# Changing a nanobody against ribosomal protein S18-alanine N-acetyltransferase

Target, the enzyme from Megasphaera: MSVTIRRAVLQDLPDIIAIEEASFSSPWSHQSLRAEFDNRVARYYVLEGDDGTVAAYADLWLIADEGQLANIAVHPSARGLGYGETLLRTAMEALFHDGCRSVFLEVRLSNAAAIALYEKLGYEKTAIRKGYYSQPVEDAYIMNCTKENYRWLSHLL

Starting nanobody, numbered sequentially along the chain: QVQLQESGGGLVQAGGSLRLSCAASGSTSNIYSMGWYRQAPGKQRELVAAIINGIRIYYANSVKGRFTISRDNAANTVYLQMNSLKPEDTAVYYCNVIVREPGSSPNDYWGQGTQVTVSS

Structure prediction before any mutation:
């Protein structure tokens, strides 16, 4: 029915770990996921499904007026419900309301689904960073979404 | 691990200048940001200036036009040139470096701080 998006708390860490491990072949370590709770520039969010289960998380950074999408994942069992888009929009709009000018991200060239989502929101490819990822080695697109390019409420239009 | 070596603080008359430097050594291959924060007695630590993602330069409104941040990429050293200093610039200045590796949480590093005192 409805979903809840809120700032993550430490009690969410087991769910964040489970989502990360189920979502990626090269997941962030447990230590790295834990450390983001102590990262002063991080904005850590979870999405609770209508059953109260944490189904997705996002980790964004804000330094001054520049944002960064550091990581985002939806549990595979909860994909196809628009949770990734809803979560990312909520998090980015919070940054923009807090004075953020633009948000950067890195994404594997091969991740067509994520790239399509990001372009839908108003992200543009700005550069390629060679050999950025490992296991397997792959280039990254560097993408940026300015506040001006962000596509607010696009599904209502 | 990243080690930060700060220098350049001290006592200066109002209207004077100081140049702070902060050299980063160790695992510095993926520096995400380098910058300067300051904390006056009884106040919260505030961002003064930063170079973010290697290209975005940010200044707090209170220092714009007086302070200039710059970076020597070969030496992994960030500088803060502080001109036209005012007594309200008196604070401990902290170097901050954020290092980001792909697929992991960033590491946030702080210097020990260097005192800047501006007398009237």
């Amino acid at each position: 029915m409805s979903v809840t998006i809120r700032r993550a708390v430490l009690q969410d860490l087991p769910d964040i770990i489970a989502i990360e491990e189920a979502s990626f072949s090269s997941p962030w370590s447990h230590q790295s996921l834990r450390a983001e709770f102590d990262n002063r520039v991080a904005r850590y969010y979870v999405l609770e499904g209508d059953d109260g289960t944490v189904a997705a998380y996002a980790d964004l950074w804000l330094i001054a007026d520049e944002g960064q999408l550091a990581n985002i994942a939806v549990h595979p069992s909860a994909r196809g419900l628009g949770y990734g888009e809803t979560l990312l929009r909520t998090a980015m709009e919070a940054l923009f309301h807090d004075g953020c000018r633009s948000v950067f991200l890195e994404v594997r060239l091969s991740n067509a689904a994520a790239i399509a989502l990001y372009e839908k929101l108003g992200y543009e490819k700005t550069a390629i960073r060679k050999g950025y990822y490992s296991q397997p080695v792959e280039d990254a697109y560097i993408m940026n979404c300015t506040k001006e390019n962000y596509r607010w409420l696009s599904h209502l239009l | 691990q990243v080690q930060l070596q700060e220098s350049g603080g001290g006592l200066v008359q109002a209207g004077g200048s100081l140049r702070l430097s902060c050299a980063a050594s160790g695992s510095t291959s993926n520096i995400y940001s380098m910058g300067w924060y300051r904390q006056a007695p009884g106040k919260q630590r505030e961002l003064v200036a930063a170079i973010i993602n290697g290209i975005r330069i940010y200044y707090a409104n209170s220092v714009k036009g007086r302070f200039t941040i710059s970076r020597d990429n070969a030496a992994n050293t960030v500088y803060l040139q502080m001109n036209s200093l005012k007594p309200e610039d008196t604070a401990v200045y902290y170097c901050n470096v954020i290092v980001r590796e792909p697929g992991s949480s960033p590491n946030d590093y702080w210097g020990q701080g260097t005192q800047v005192t501006v007398s009237s």

All structures and binding outcomes here were computed, not measured.

## Design 1: R100L/P106A

In the binder's CDR3, R100 and P106 both lay against target W61, and R100 also bonded to the target's E106 side chain and A70 backbone. With leucine and alanine substituted, the design was predicted to bind far worse. No reliable bound structure emerged, so neither change could be singled out.

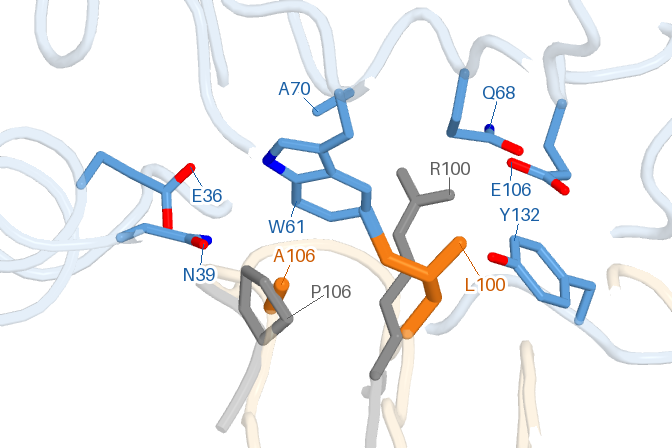
R100L/P106A near target W61, A70 and E106, with old side chains gray, new ones orange and target residues blue. Only one of the repeated predictions is pictured each time, with dashes for its possible hydrogen bonds; the description keeps to bonds found in a majority of the models.

## Design 2: R56K/G103R/S104Q

CDR2's R56 formed salt bridges with target D65 and E66 but sat near the like-charged target R101. CDR3's G103 and S104 only grazed target W28. The design came out ahead in the prediction and became the parent. R103 paired with target E20, bonded to the S26 backbone and lay against F24 and W28. K56 rested on target E66 and F104, while Q104 contributed little contact. Arginine's reach into an acidic and aromatic patch was a plausible, though not isolated, source of the gain.

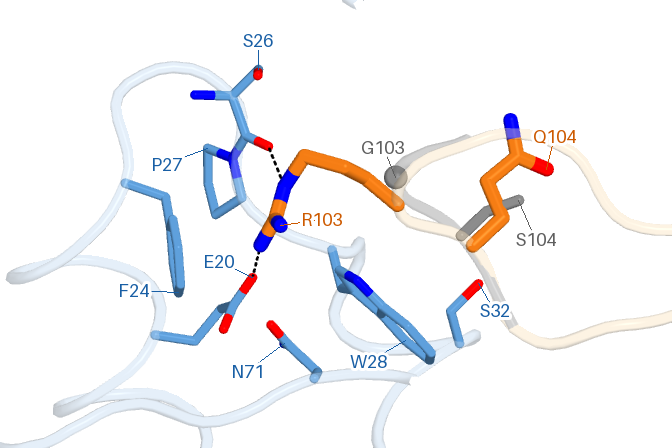
G103R/S104Q near target E20, F24, S26 and W28.

## Design 3: Y32V/I52M/I98V

CDR1's Y32 covered target W61, I63 and Q68, hydrogen bonding to the last. Binder I52 and I98 both touched target I63, and I52 also met E66. The design was expected to be a much weaker binder. M52 kept its partners and V98 shifted to target W61, but V32 hardly reached the surface, suggesting that the missing ring mattered.

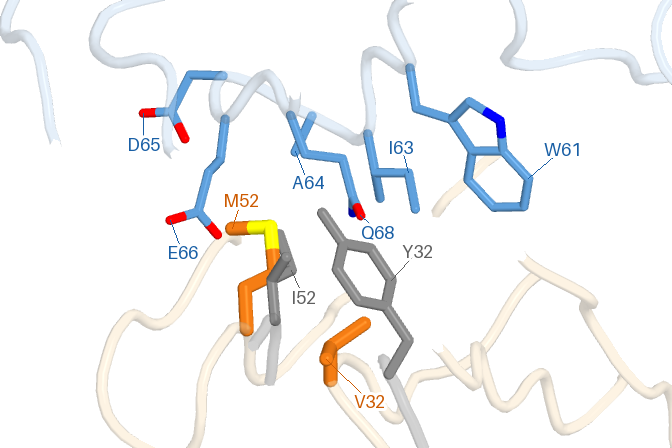
Y32V and I52M near target W61, I63, E66 and Q68.

## Design 4: S105G

CDR3's S105 hydrogen bonded to S32 and E36 on a target helix. The glycine design fell behind the parent in the prediction. Both bonds disappeared, probably because glycine lacks a hydroxyl and loosens the loop.

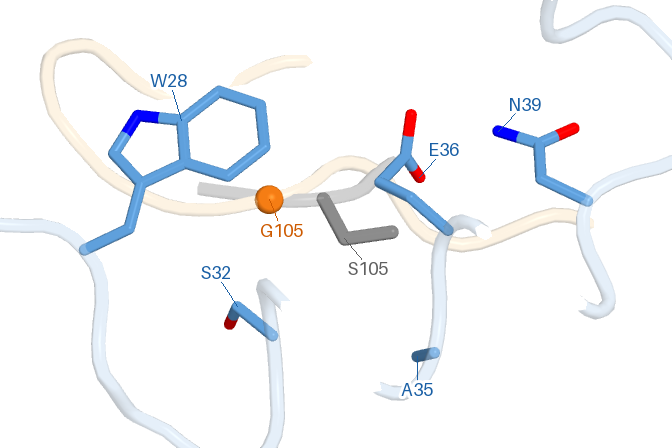
S105G near target W28, S32 and E36.

## Design 5: K56E/P102W

Binder K56 rested on target E66 and F104, and CDR3's P102 on target Y132. Predicted binding worsened. W102 reached target Y133 as well, but E56 lost F104 and put a negative charge beside E66. Repulsion may have outweighed the added aromatic contact.

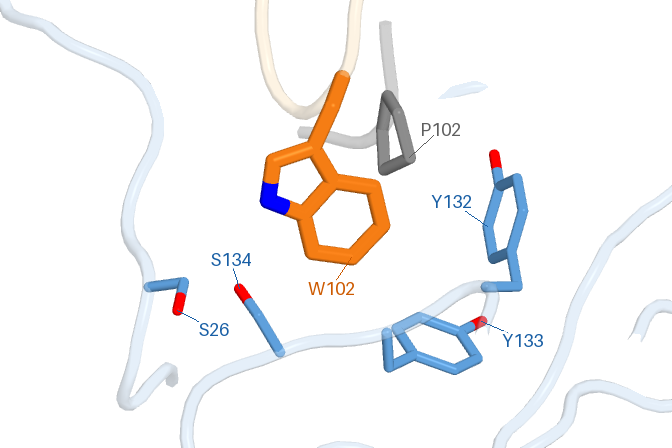
P102W near target Y132 and Y133.

## Design 6: N53H/N96L/R103L

CDR2's N53 skimmed target Q68 and F104, CDR3's N96 hydrogen bonded to target R40, and R103 held target E20. This design was predicted to bind worse. H53 engaged Q68 and F104, but neither leucine could keep its predecessor's polar bonds, and binder S105 lost contacts too. Those losses likely exceeded the gain.

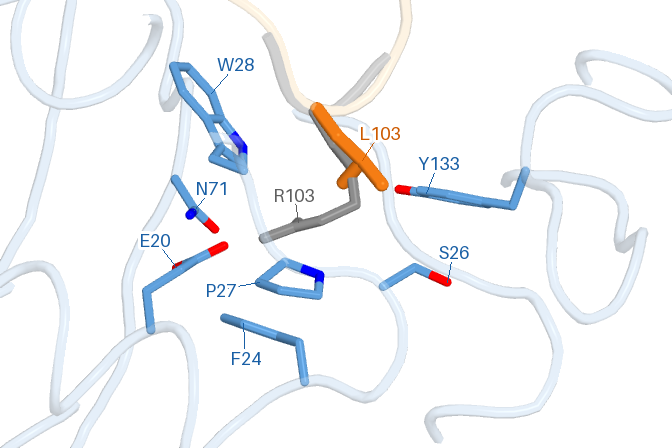
R103L near target E20, F24, S26 and W28.

## Design 7: Y32V/I55L/R100N

Binder Y32 and R100 both leaned on target W61, with R100 also pairing with E106, while CDR2's I55 brushed target F104. The design came out far behind in the prediction. It had no dependable bound arrangement, perhaps because two central side chains were shortened at once.

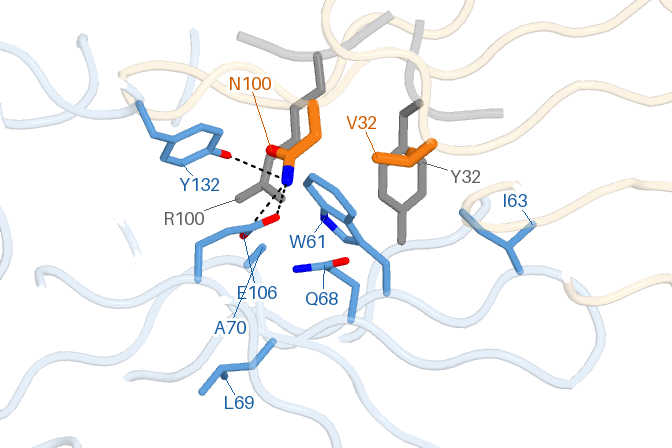
Y32V and R100N near target W61, Q68 and E106.

## Design 8: Y58F

CDR2's Y58 lay against target A64. Removing its hydroxyl left predicted binding about the same, and the parent was retained. Phenylalanine kept the contact, suggesting that the ring was enough.

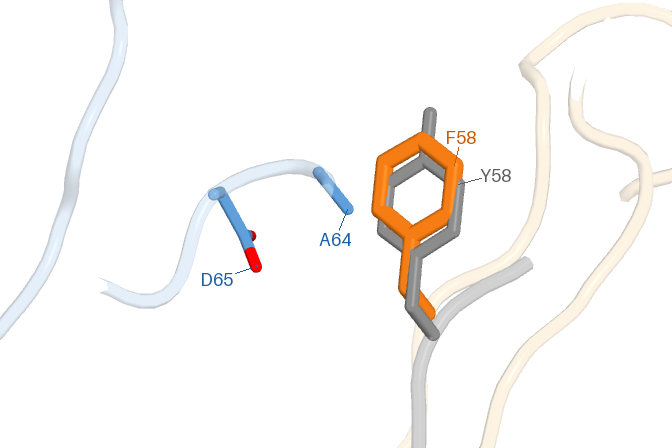
Y58F near target A64 and D65.

## Design 9: R100I

Binder R100 combined contact with target W61 and a salt bridge to E106. With isoleucine there, the design was expected to be a weaker binder. I100 still touched W61, but the salt bridge vanished and binder Y32 lost contacts. A greasy side chain apparently did only part of arginine's job.

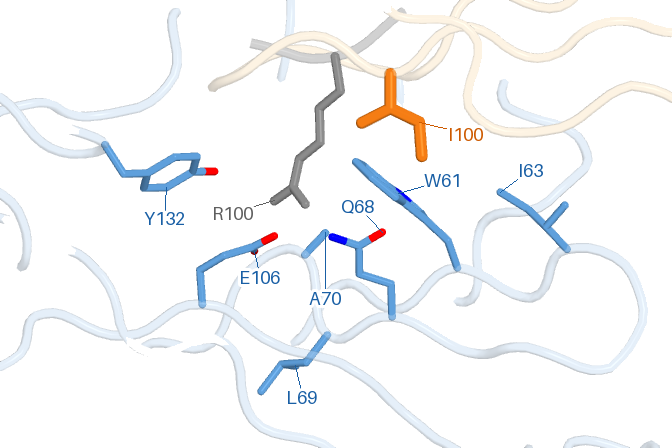
R100I near target W61, Q68 and E106.

## Design 10: S33V

CDR1's S33 scarcely met target I63. The valine design was predicted to bind better and became the parent. V33 settled against I63, where a nonpolar side chain probably suited better than a hydroxyl. The hydrogen bond to target Q68 also passed from binder Y32 to R100, and binder K56 traded its F104 contact for a salt bridge with target E66.

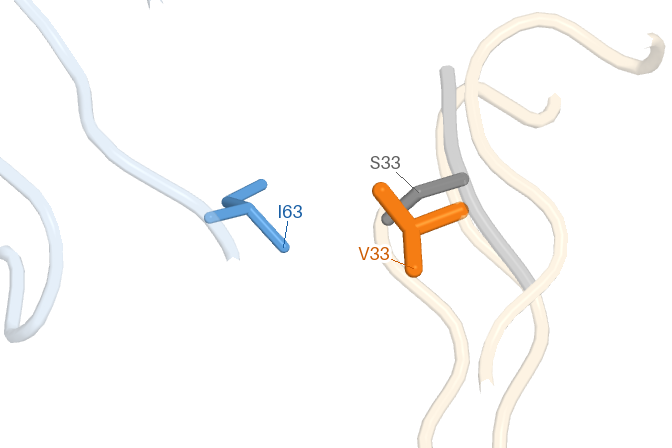
S33V beside target I63.

## Design 11: Y32V

Binder Y32 now covered target W61 and I63 without bonding to Q68. Valine alone put the design far behind in the prediction. V32 merely grazed target R129, and binder V33, I52 and R100 lost contacts with I63 or W61. The ring seemed to support its neighbours' packing as well as its own.

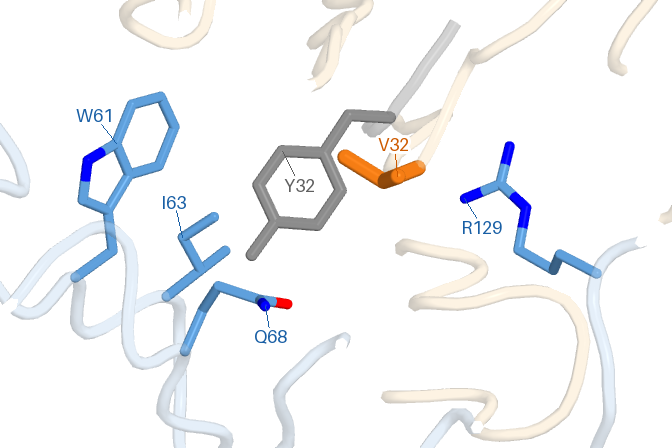
Y32V near target W61, I63, Q68 and R129.

## Design 12: N53D/K56R

Binder N53 barely reached target F104, while K56 paired with target E66. The design was expected to be a stronger binder and became the parent. D53 formed a salt bridge with target R129, and the restored R56 held E66 while also lying against F104. Both charges faced opposite ones, and either change could have supplied the gain.

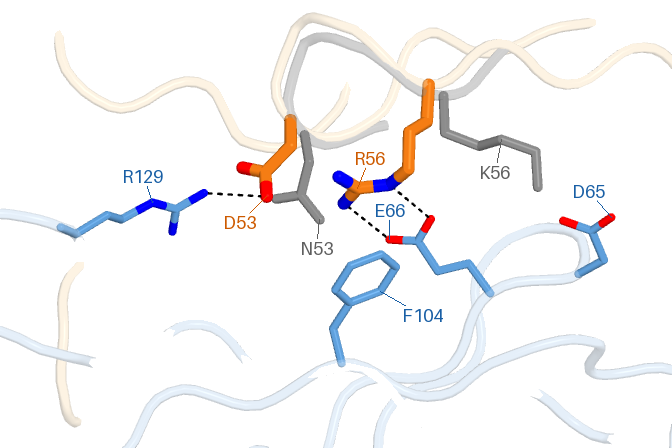
N53D/K56R near target E66, F104 and R129.

## Design 13: I52G

Binder I52 rested on target E66. The glycine design was predicted to bind far worse. G52 made no lasting contact, and binder Y32, R56 and S105 each lost an interaction. Isoleucine's bulk may have braced the surrounding loops.

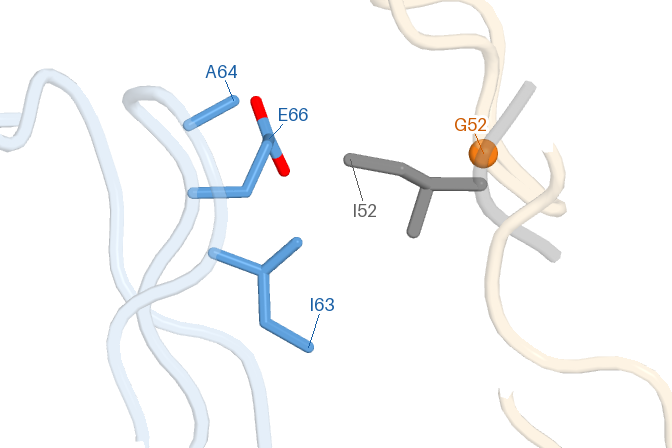
I52G near target I63, A64 and E66.

## Design 14: Y32W/I52L/R56K

Binder Y32 covered target W61 and I63, while I52 and R56 met target E66. In the prediction, the design came out behind. W32 and L52 kept their partners, and K56 paired with target D65 and E66 but left F104. Binder D53 lost target R129 and approached the negative E66, a possible cause that could not be assigned to one change.

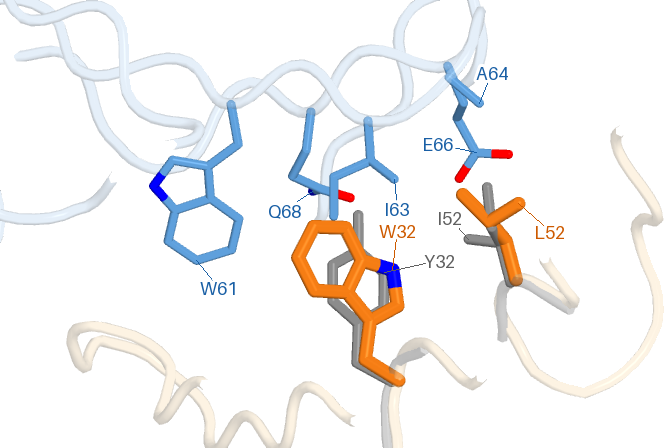
Y32W and I52L near target W61, I63 and E66.

## Design 15: R100W/D108T

Binder R100 engaged target W61, Q68 and E106, and CDR3's D108 paired with target R40. The design was expected to be a much weaker binder. W100 lay against W61 and Q68, but both salt bridges were gone, as was binder N96's bond to R40. Aromatic bulk apparently could not make up for these losses.

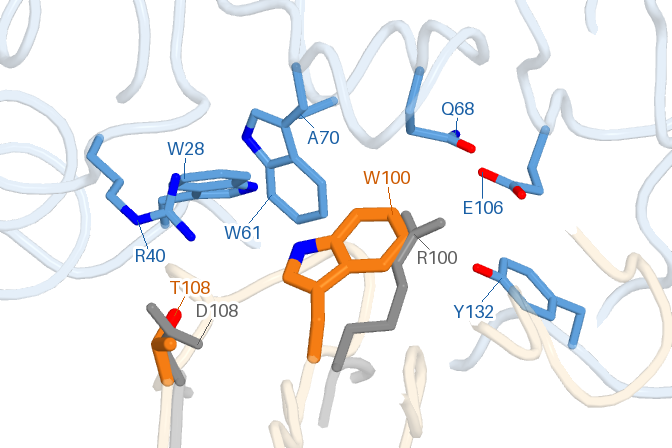
R100W/D108T near target R40, W61, Q68 and E106.

## What the predictions favor

Design 12 was the best overall and was predicted to bind far better than the start. It carried S33V/N53D/G103R/S104Q, with position 56 back to arginine.

Final sequence: QVQLQESGGGLVQAGGSLRLSCAASGSTSNIYVMGWYRQAPGKQRELVAAIIDGIRIYYANSVKGRFTISRDNAANTVYLQMNSLKPEDTAVYYCNVIVREPRQSPNDYWGQGTQVTVSS

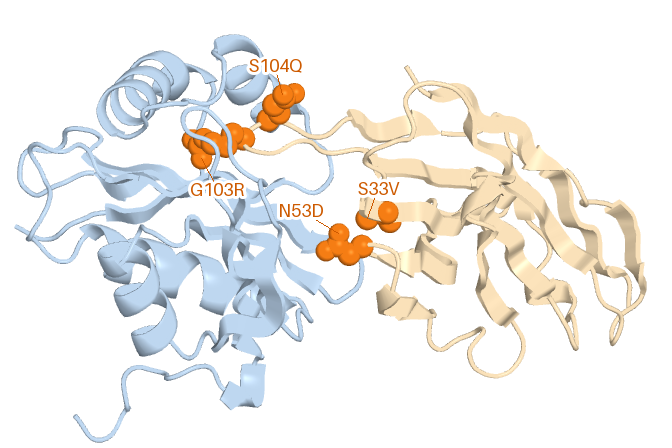
The final complex, with the target pale blue, the binder pale orange and side chains that differ from the start as orange spheres.

The predictions favor covering target W61 and I63 with an aromatic ring at binder position 32 and a small hydrophobic side chain at 33, supported by nonpolar bulk at 52. At 58, tyrosine and phenylalanine serve equally well.

Around that core they favor matched charges: binder R100 with target E106, R103 with E20, R56 with E66, D53 with R129 and D108 with R40. Of these, only R100 was changed alone. Binder S105 and N96 supply hydrogen bonds to the target's S32/E36 helix and R40, respectively.

The predictions argue against shrinking binder Y32, putting glycine at 52 or 105, placing a negative charge beside target E66, and trading salt bridges for hydrophobic contact.